# A nanobody against a bacterial barstar domain-containing protein

The target is a bacterial barstar (barnase inhibitor) domain-containing protein.

Target sequence: MKKSQVFNYYENSTGLPQGGDTTFVGVLPCGISDLDGLFDALSSTLSLPEYFGANWNALSDCLRDFHWLKEVIIVLVHEEVPRLPGDDLWEYLDILCECIKDWGGSEEHQFRVMFPEHGRQQISDILD

Starting nanobody, numbered sequentially along the chain: EVQLVESGGGLVQAGGSLRLSCVASGIDLSDHDLAWYRQPPGNERDWVATILGEVLFYADSVKGRFTVSRDNAKNTLYLQMNSLEPEDTATYYCWDANNKIWGQGTLVTVSS

The predicted pose of the binder on its target:
């Protein structure tokens, strides 16, 4: 299966989940254009712990941990594909794919990532 | 008493289809986050699919072949399994995330 297929794609907001007792939903806004902006937005959106070091390894560790969230299902929704330089975007998307897969089969958490449908081809071109 | 009961498992040839049901009693599934898991013989339990509100999530290995749905009037979660492969052989469990309870499982055997 292609890496880009691990993500879910949505046409409009009616297909987006809402947070509740078992589900945490974080929404990553439009307008992210560099790595500092990405890490700041992720930290706020996912309530990353204060020890988050704002680098790829730290992000990967946090997304494989989630101990600070009580919800079973954790959904990261992107309002757009972040407008990062090519190598940075690839690294971000690759980390998301690996973390989603690492949670497979866990009873503690599940991790889901959503992008707008109009971003599907861009993501596929980068990851596949 | 609160129970989840899976049914619909059995022996099927590769390429075939089965529909699994998970019927709840003692609880109402209408607003719950529900999932299917499977445990292949001799292996750990793997996540298969989740229904969260109106949003459906699938494991890579089943995407395009399996469909999860619910019927609130019947208090039932379904898993439609198409294009079955021998690697799909497992005991299938439903899971209610809200109550953190498992069903007892239904065995699916896919023969080549």
């Amino acid at each position: 299966m292609k890496k880009s297929q691990v993500f879910n794609y949505y046409e409009n907001s009616t297909g987006l989940p809402q947070g509740g007792d078992t589900t945490f939903v974080g929404v990553l806004p439009c307008g992210i254009s560099d790595l500092d902006g990405l890490f700041d937005a992720l930290s706020s959106t996912l309530s990353l712990p204060e020890y988050f070091g704002a680098n790829w390894n730290a992000l990967s560790d946090c997304l494989r941990d989630f101990h600070w969230l009580k919800e079973v299902i954790i959904v990261l929704v992107h309002e757009e594909v972040p407008r990062l330089p090519g190598d940075d975007l690839w690294e971000y998307l690759d980390i998301l794919c690996e973390c989603i897969k690492d949670w497979g089969g866990s009873e503690e958490h599940q991790f889901r990532v959503m992008f707008p449908e109009h971003g599907r081809q861009q993501i596929s071109d980068i990851l596949d | 008493e609160v129970q989840l009961v899976e049914s619909g498992g059995g022996l099927v040839q590769a390429g075939g289809s089965l529909r699994l049901s998970c019927v709840a009693s003692g609880i109402d599934l209408s607003d719950h986050d529900l999932a299917w898991y499977r445990q292949p013989p001799g292996n750990e339990r793997d996540w298969v699919a989740t229904i969260l509100g109106e949003v459906l999530f699938y494991a890579d290995s089943v995407k395009g072949r399996f469909t999860v749905s619910r019927d609130n009037a019947k208090n039932t979660l379904y898993l439609q399994m198409n294009s079955l492969e021998p690697e799909d052989t497992a005991t299938y469990y439903c899971w209610d995330a809200n109550n953190k309870i498992w069903g007892q499982g239904t065995l699916v055997t896919v023969s080549s």

Every structure and binding outcome here comes from computed predictions, not from measurement.

## CDR1 and CDR3

Introduce L29→I in the binder's CDR1 and what you get is a predicted improvement in binding. The starting design cannot be placed reliably on the target, and I29 makes no lasting contact with it, so direct contacts do not explain the gain. This variant becomes the reference, the best design so far, on which further edits are made.

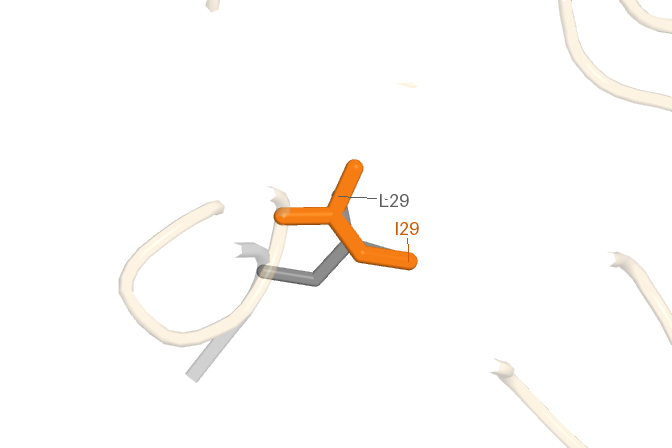
L29→I, with the old side chain gray and the new one orange; target residues, blue in close-ups, are too distant to appear here. Here and below, any dashes link polar atoms that lie close in one sampled model; some don't hold up in repeat predictions, and the text doesn't count them.

The A97→V variant, in CDR3, shows far better predicted binding. Alanine reaches only target I73, whereas valine lies against target T22, V72 and I73, probably filling this largely nonpolar patch more fully. The binder shifts: its T50 gains a hydrogen bond to target Q110 and its L52 meets target I73, while its D33 gives up a hydrogen bond to target T23 and framework contacts rearrange. V97 is carried forward.

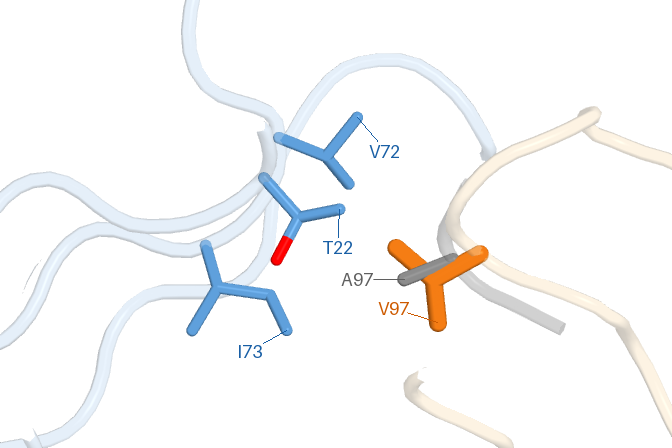
A97→V beside target T22, V72 and I73.

## CDR2 and the target's strands

The T50→R variant is predicted to leave this binder far less able to bind the target. The CDR2 threonine hydrogen-bonds to Q110 on a target strand; with arginine, no dependable binding arrangement emerges. The long, charged side chain may not fit where a short polar one does. T50 stays.

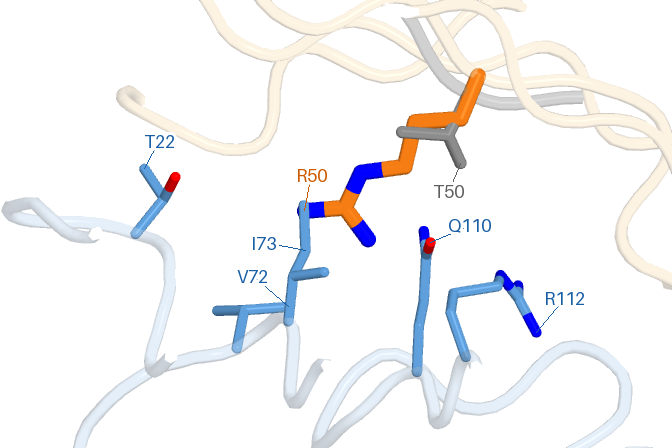
T50→R laid onto the reference pose, with target T22, V72, I73, Q110 and R112.

Introduce V55→F + F57→V in CDR2 and the result is a steep decline in predicted binding. F55 keeps valine's contacts with target loop residues L16 and P17 and adds G15. But whereas F57 covers target N8, V75, R112 and M114, V57 only grazes N8. The binder also shifts, losing the bond from its T50 to target Q110. Removing the ring at 57 is a plausible cause, though the edits are not separated. Neither is kept.

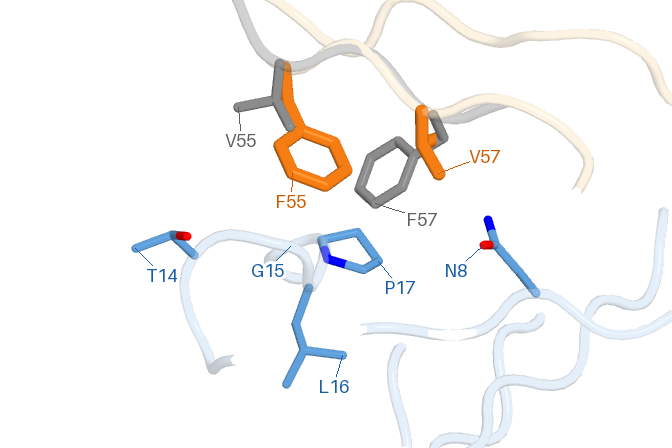
V55→F + F57→V, with the old binder laid onto the new pose beside target N8, T14, G15, L16 and P17.

## Polar and nonpolar positions across the loops

The N99→T variant shows better modelled binding. Neither asparagine nor threonine at this CDR3 position stays in touch with the target, so the contacts offer no explanation. T99 joins I29 and V97 in the reference.

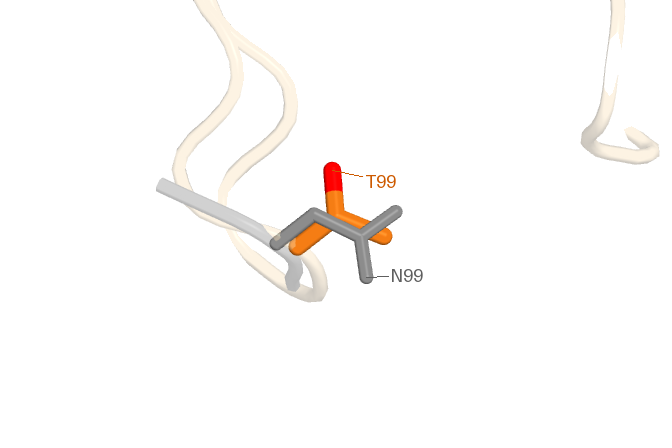
N99→T, with no target residue near enough to draw.

The D33→L variant is expected to leave the binder far less able to bind. In the reference, this CDR1 aspartate hydrogen-bonds to target T22. Leucine is similar in size but its side chain cannot form that bond, which may be why the complex no longer takes a well-defined form. D33 is retained.

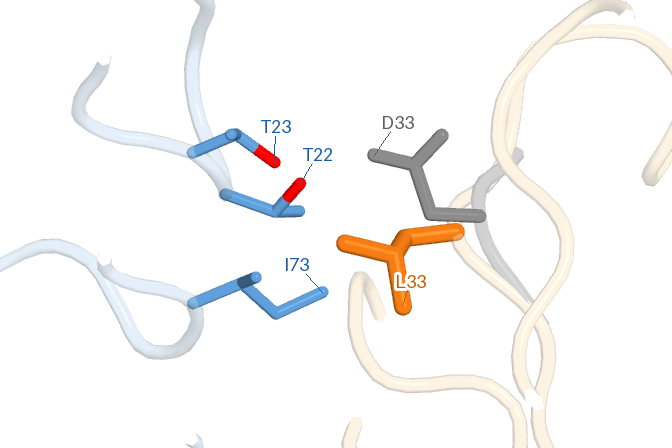
D33→L laid onto the reference pose, with target T22, T23 and I73.

Introduce L56→F + F57→N in CDR2 and predicted binding falls sharply. The backbone hydrogen bond from binder L56 to target N8 disappears, as does the broad contact of F57 with the target's strands. The binder sits differently, with F56 brushing target M1 and N57 brushing target M1 and I100. This pair alone cannot show which edit is responsible, and both are dropped.

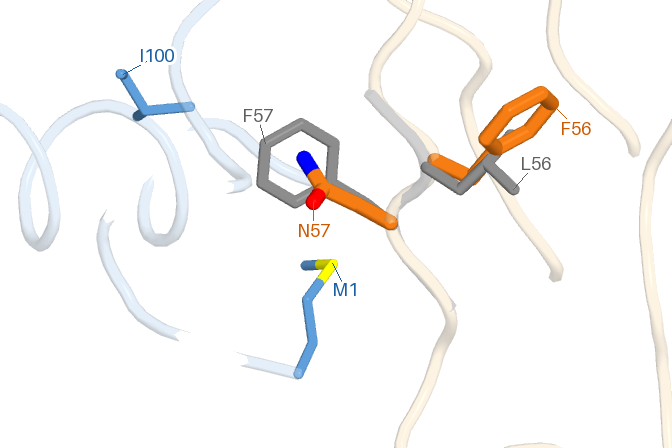
L56→F + F57→N, with the old binder laid onto the new pose near target M1 and I100.

## CDR3 at the target's V72 and I73

The V97→L variant shows far poorer predicted binding. Leucine still meets target T22 and I73 but misses V72. Elsewhere, binder T50 loses its bond to target Q110, and binder F57 parts from target V75. Hydrophobicity alone seems insufficient: leucine is longer and branches farther from the backbone, which may disturb how the binder seats. V97 stays.

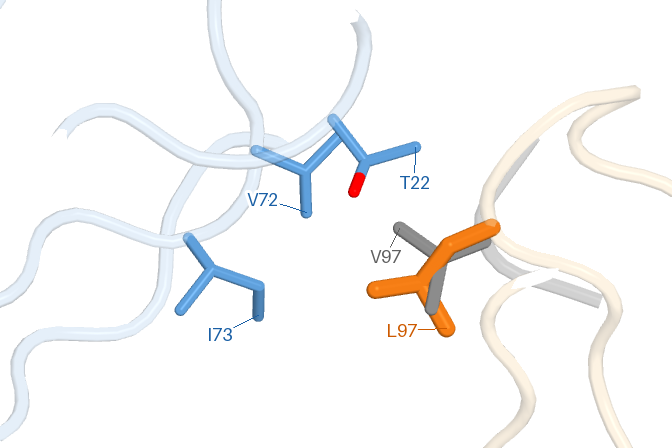
V97→L beside target T22, V72 and I73.

The V97→A variant, which restores the starting residue, is predicted to leave the binder much less able to bind. Alanine keeps only target I73. Although binder D33 gains a bond to target T23, binder T50, L52 and V55 lose contacts with target Q110, I73 and P17, respectively. With both a smaller and a larger side chain faring worse, valine appears to match this patch in shape, and it remains.

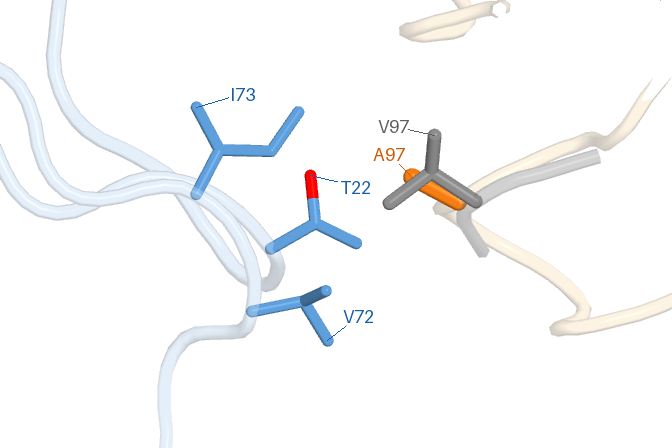
V97→A beside target T22, V72 and I73.

## The CDR1 periphery and the aromatic contacts

Introduce D31→N in CDR1 and what you get is essentially no shift in predicted binding. Neither residue makes a persistent target contact, which suggests that the negative charge here matters little. The reference keeps D31.

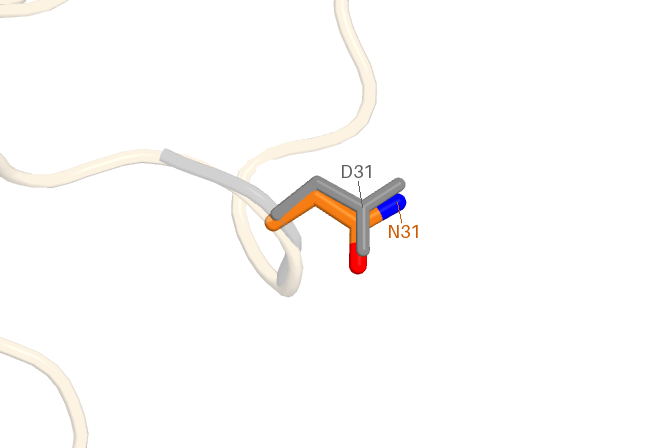
D31→N, with no target residue within drawing range.

The W95→L variant shows much poorer computed binding. This CDR3 tryptophan rests against target loop residues V72 and E107, and with leucine the binder's placement becomes uncertain. A smaller aliphatic group probably cannot span the surface that the broad indole ring covers. W95 is kept.

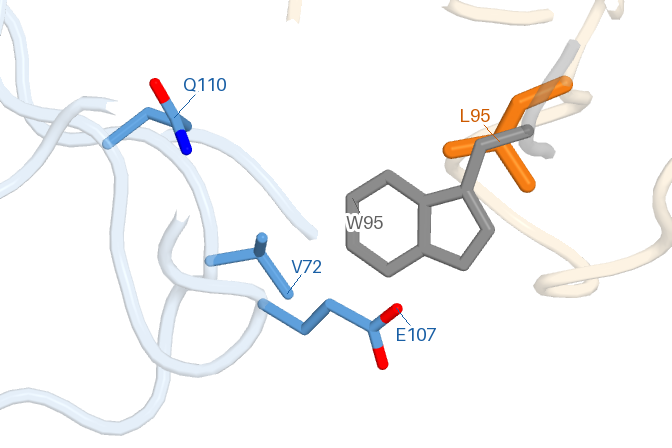
W95→L with target V72, E107 and Q110.

The F57→N variant, now with L56 intact, is expected to leave the binder far less able to bind. A small polar amide replaces the ring that lies across target N8, V75, R112 and M114, and no reliable complex is found. This edit is thus damaging by itself, supporting the inference that both earlier CDR2 pairs suffer from losing the ring. F57 stays.

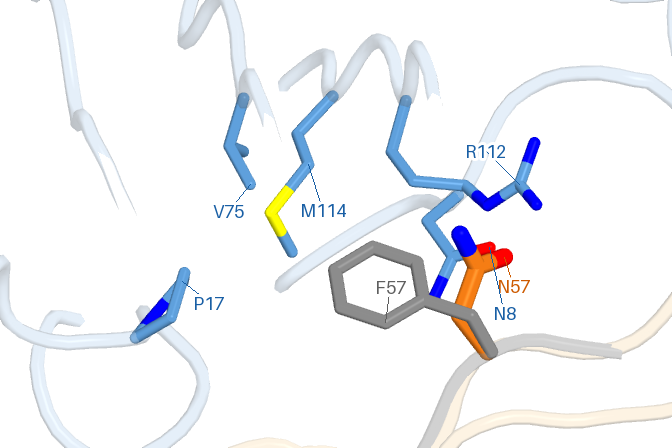
F57→N laid onto the reference pose, with target N8, P17, V75, R112 and M114.

## Loop residues around the target's T22, E107 and Q110

Introduce K100→R in CDR3 and modelled binding stays about the same. Lysine only skims target V72, whereas arginine hydrogen-bonds to the backbone of target E107. Binder D60 also gains a salt bridge with target K101, and binder K63 meets target Q5. These added contacts bring no clear advantage, and the reference keeps K100.

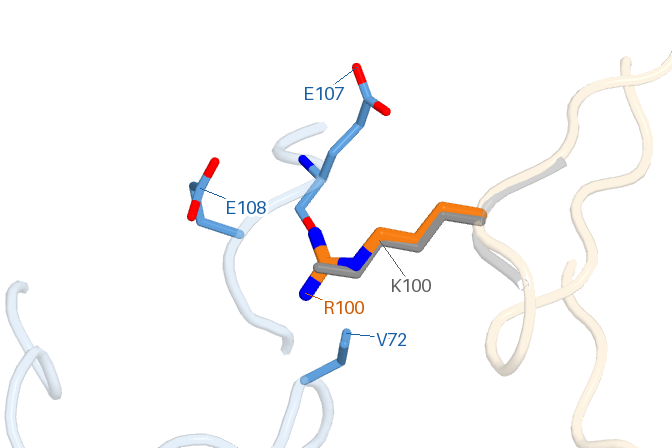
K100→R with target V72, E107 and E108.

The D33→Y + K100→I variant shows far poorer predicted binding. It removes both the carboxylate that bonds to target T22 and the lysine near target V72, and the binder finds no settled position. The earlier leucine result points toward position 33, but the pair does not isolate it. Neither edit is kept.

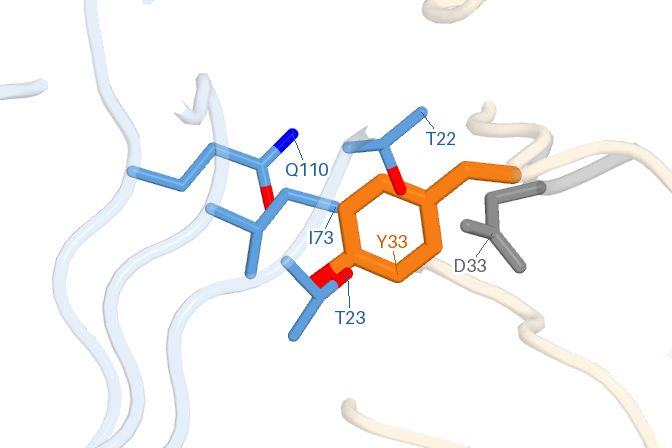
D33→Y laid onto the reference pose, with target T22, T23, I73 and Q110.

The D33→H variant is predicted to leave the binder much less able to bind. Histidine can form hydrogen bonds, yet putting it in place of the aspartate at target T22 leaves the docking uncertain. Polarity alone therefore seems inadequate; aspartate's compact shape, its charge or both may matter. The reference is unchanged.

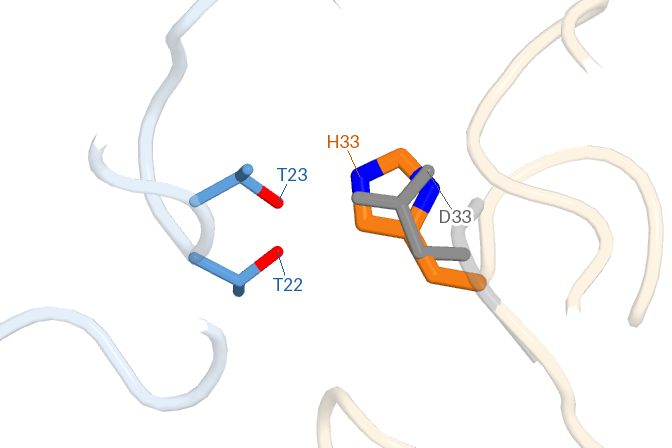
D33→H beside target T22 and T23.

Introduce G53→P + K100→R and what you get is an improvement in predicted binding. R100 again trades lysine's slight contact with target V72 for a bond to the backbone of target E107. Binder D33 adds a hydrogen bond to target T23 and contact with I73, while binder L52 and V55 release target I73 and L16, respectively.

Neither glycine nor proline at CDR2 position 53 holds a target contact. Because K100→R alone changes little, proline appears to contribute, perhaps by stiffening the loop, although it may need the arginine alongside it. Both edits enter the reference.

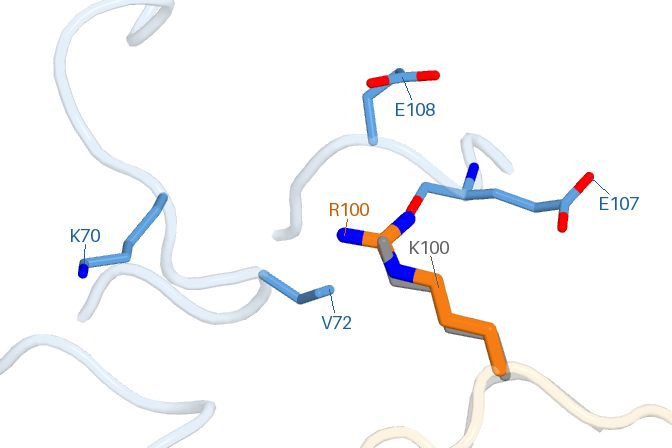
K100→R in the paired variant, with target K70, V72, E107 and E108.

The D33→Y + R100→M variant shows far poorer modelled binding. The hydrogen bonds from binder D33 to target T22 and T23 go, as does that from binder R100 to target E107. In a different orientation, Y33 touches target I73 and Q110 and bonds to the backbone of target S106. M100 lies against target N8, P17, V75, R112 and M114, largely the patch that F57 occupies in the reference. The new contacts apparently do not make up for the lost arrangement, and both edits are discarded.

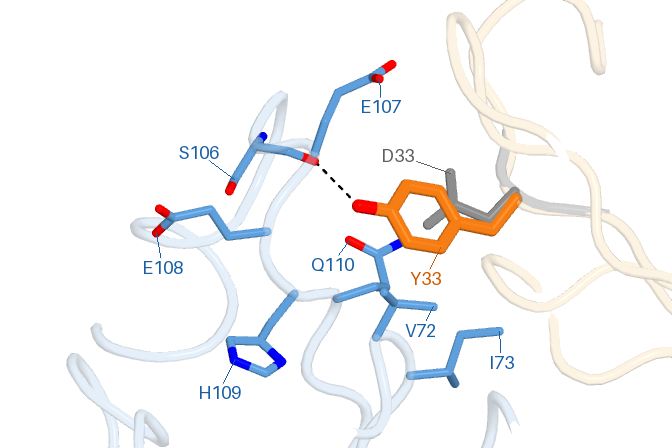
D33→Y, with the old binder laid onto the new pose near target V72, I73, S106, E107 and Q110.

The T50→L variant is expected to leave the binder less able to bind. Leucine contacts target I73 and R112 but lacks the hydroxyl for threonine's hydrogen bond to target Q110. Together with the larger decline for arginine, this suggests that a short polar side chain suits the position. T50 remains.

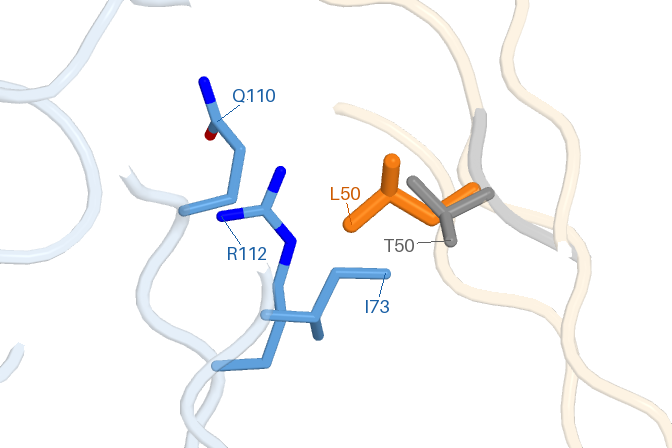
T50→L with target I73, Q110 and R112.

## The interface as a whole

The best design carries L29→I + G53→P + A97→V + N99→T + K100→R. Its predicted binding is far better than that of the starting design, and its interface is modelled with confidence.

Final sequence: EVQLVESGGGLVQAGGSLRLSCVASGIDISDHDLAWYRQPPGNERDWVATILPEVLFYADSVKGRFTVSRDNAKNTLYLQMNSLEPEDTATYYCWDVNTRIWGQGTLVTVSS

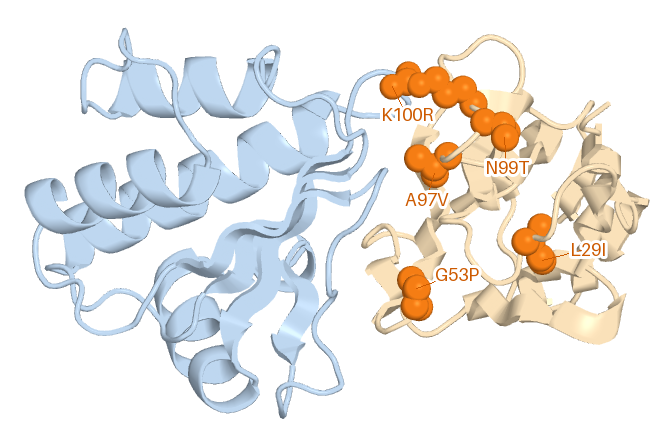
The final complex, with the target pale blue, the binder pale orange and side chains that differ from the start as orange spheres.

The predictions favor a binder that covers the target's strands and neighboring loops with well-fitted nonpolar groups. That means an aromatic F57 across target N8, V75, R112 and M114, a broad W95 against target V72 and E107, and a compact, branched V97 at target T22, V72 and I73.

Around these, they favor short hydrogen-bonding side chains: D33 for target T22 and T23, and T50 for target Q110. Binder I29, T99 and P53 (in the company of R100) are also favored, though only the arginine steadily touches the target. The framework supplies further modelled contacts, untested by edits, including Y37 with target Q110, and R45 and W102 with target E107.

The predictions argue against removing the rings at binder positions 57 and 95, shrinking or lengthening V97, and putting bulkier or nonpolar groups at 33 or 50, even when the replacement makes new contacts of its own.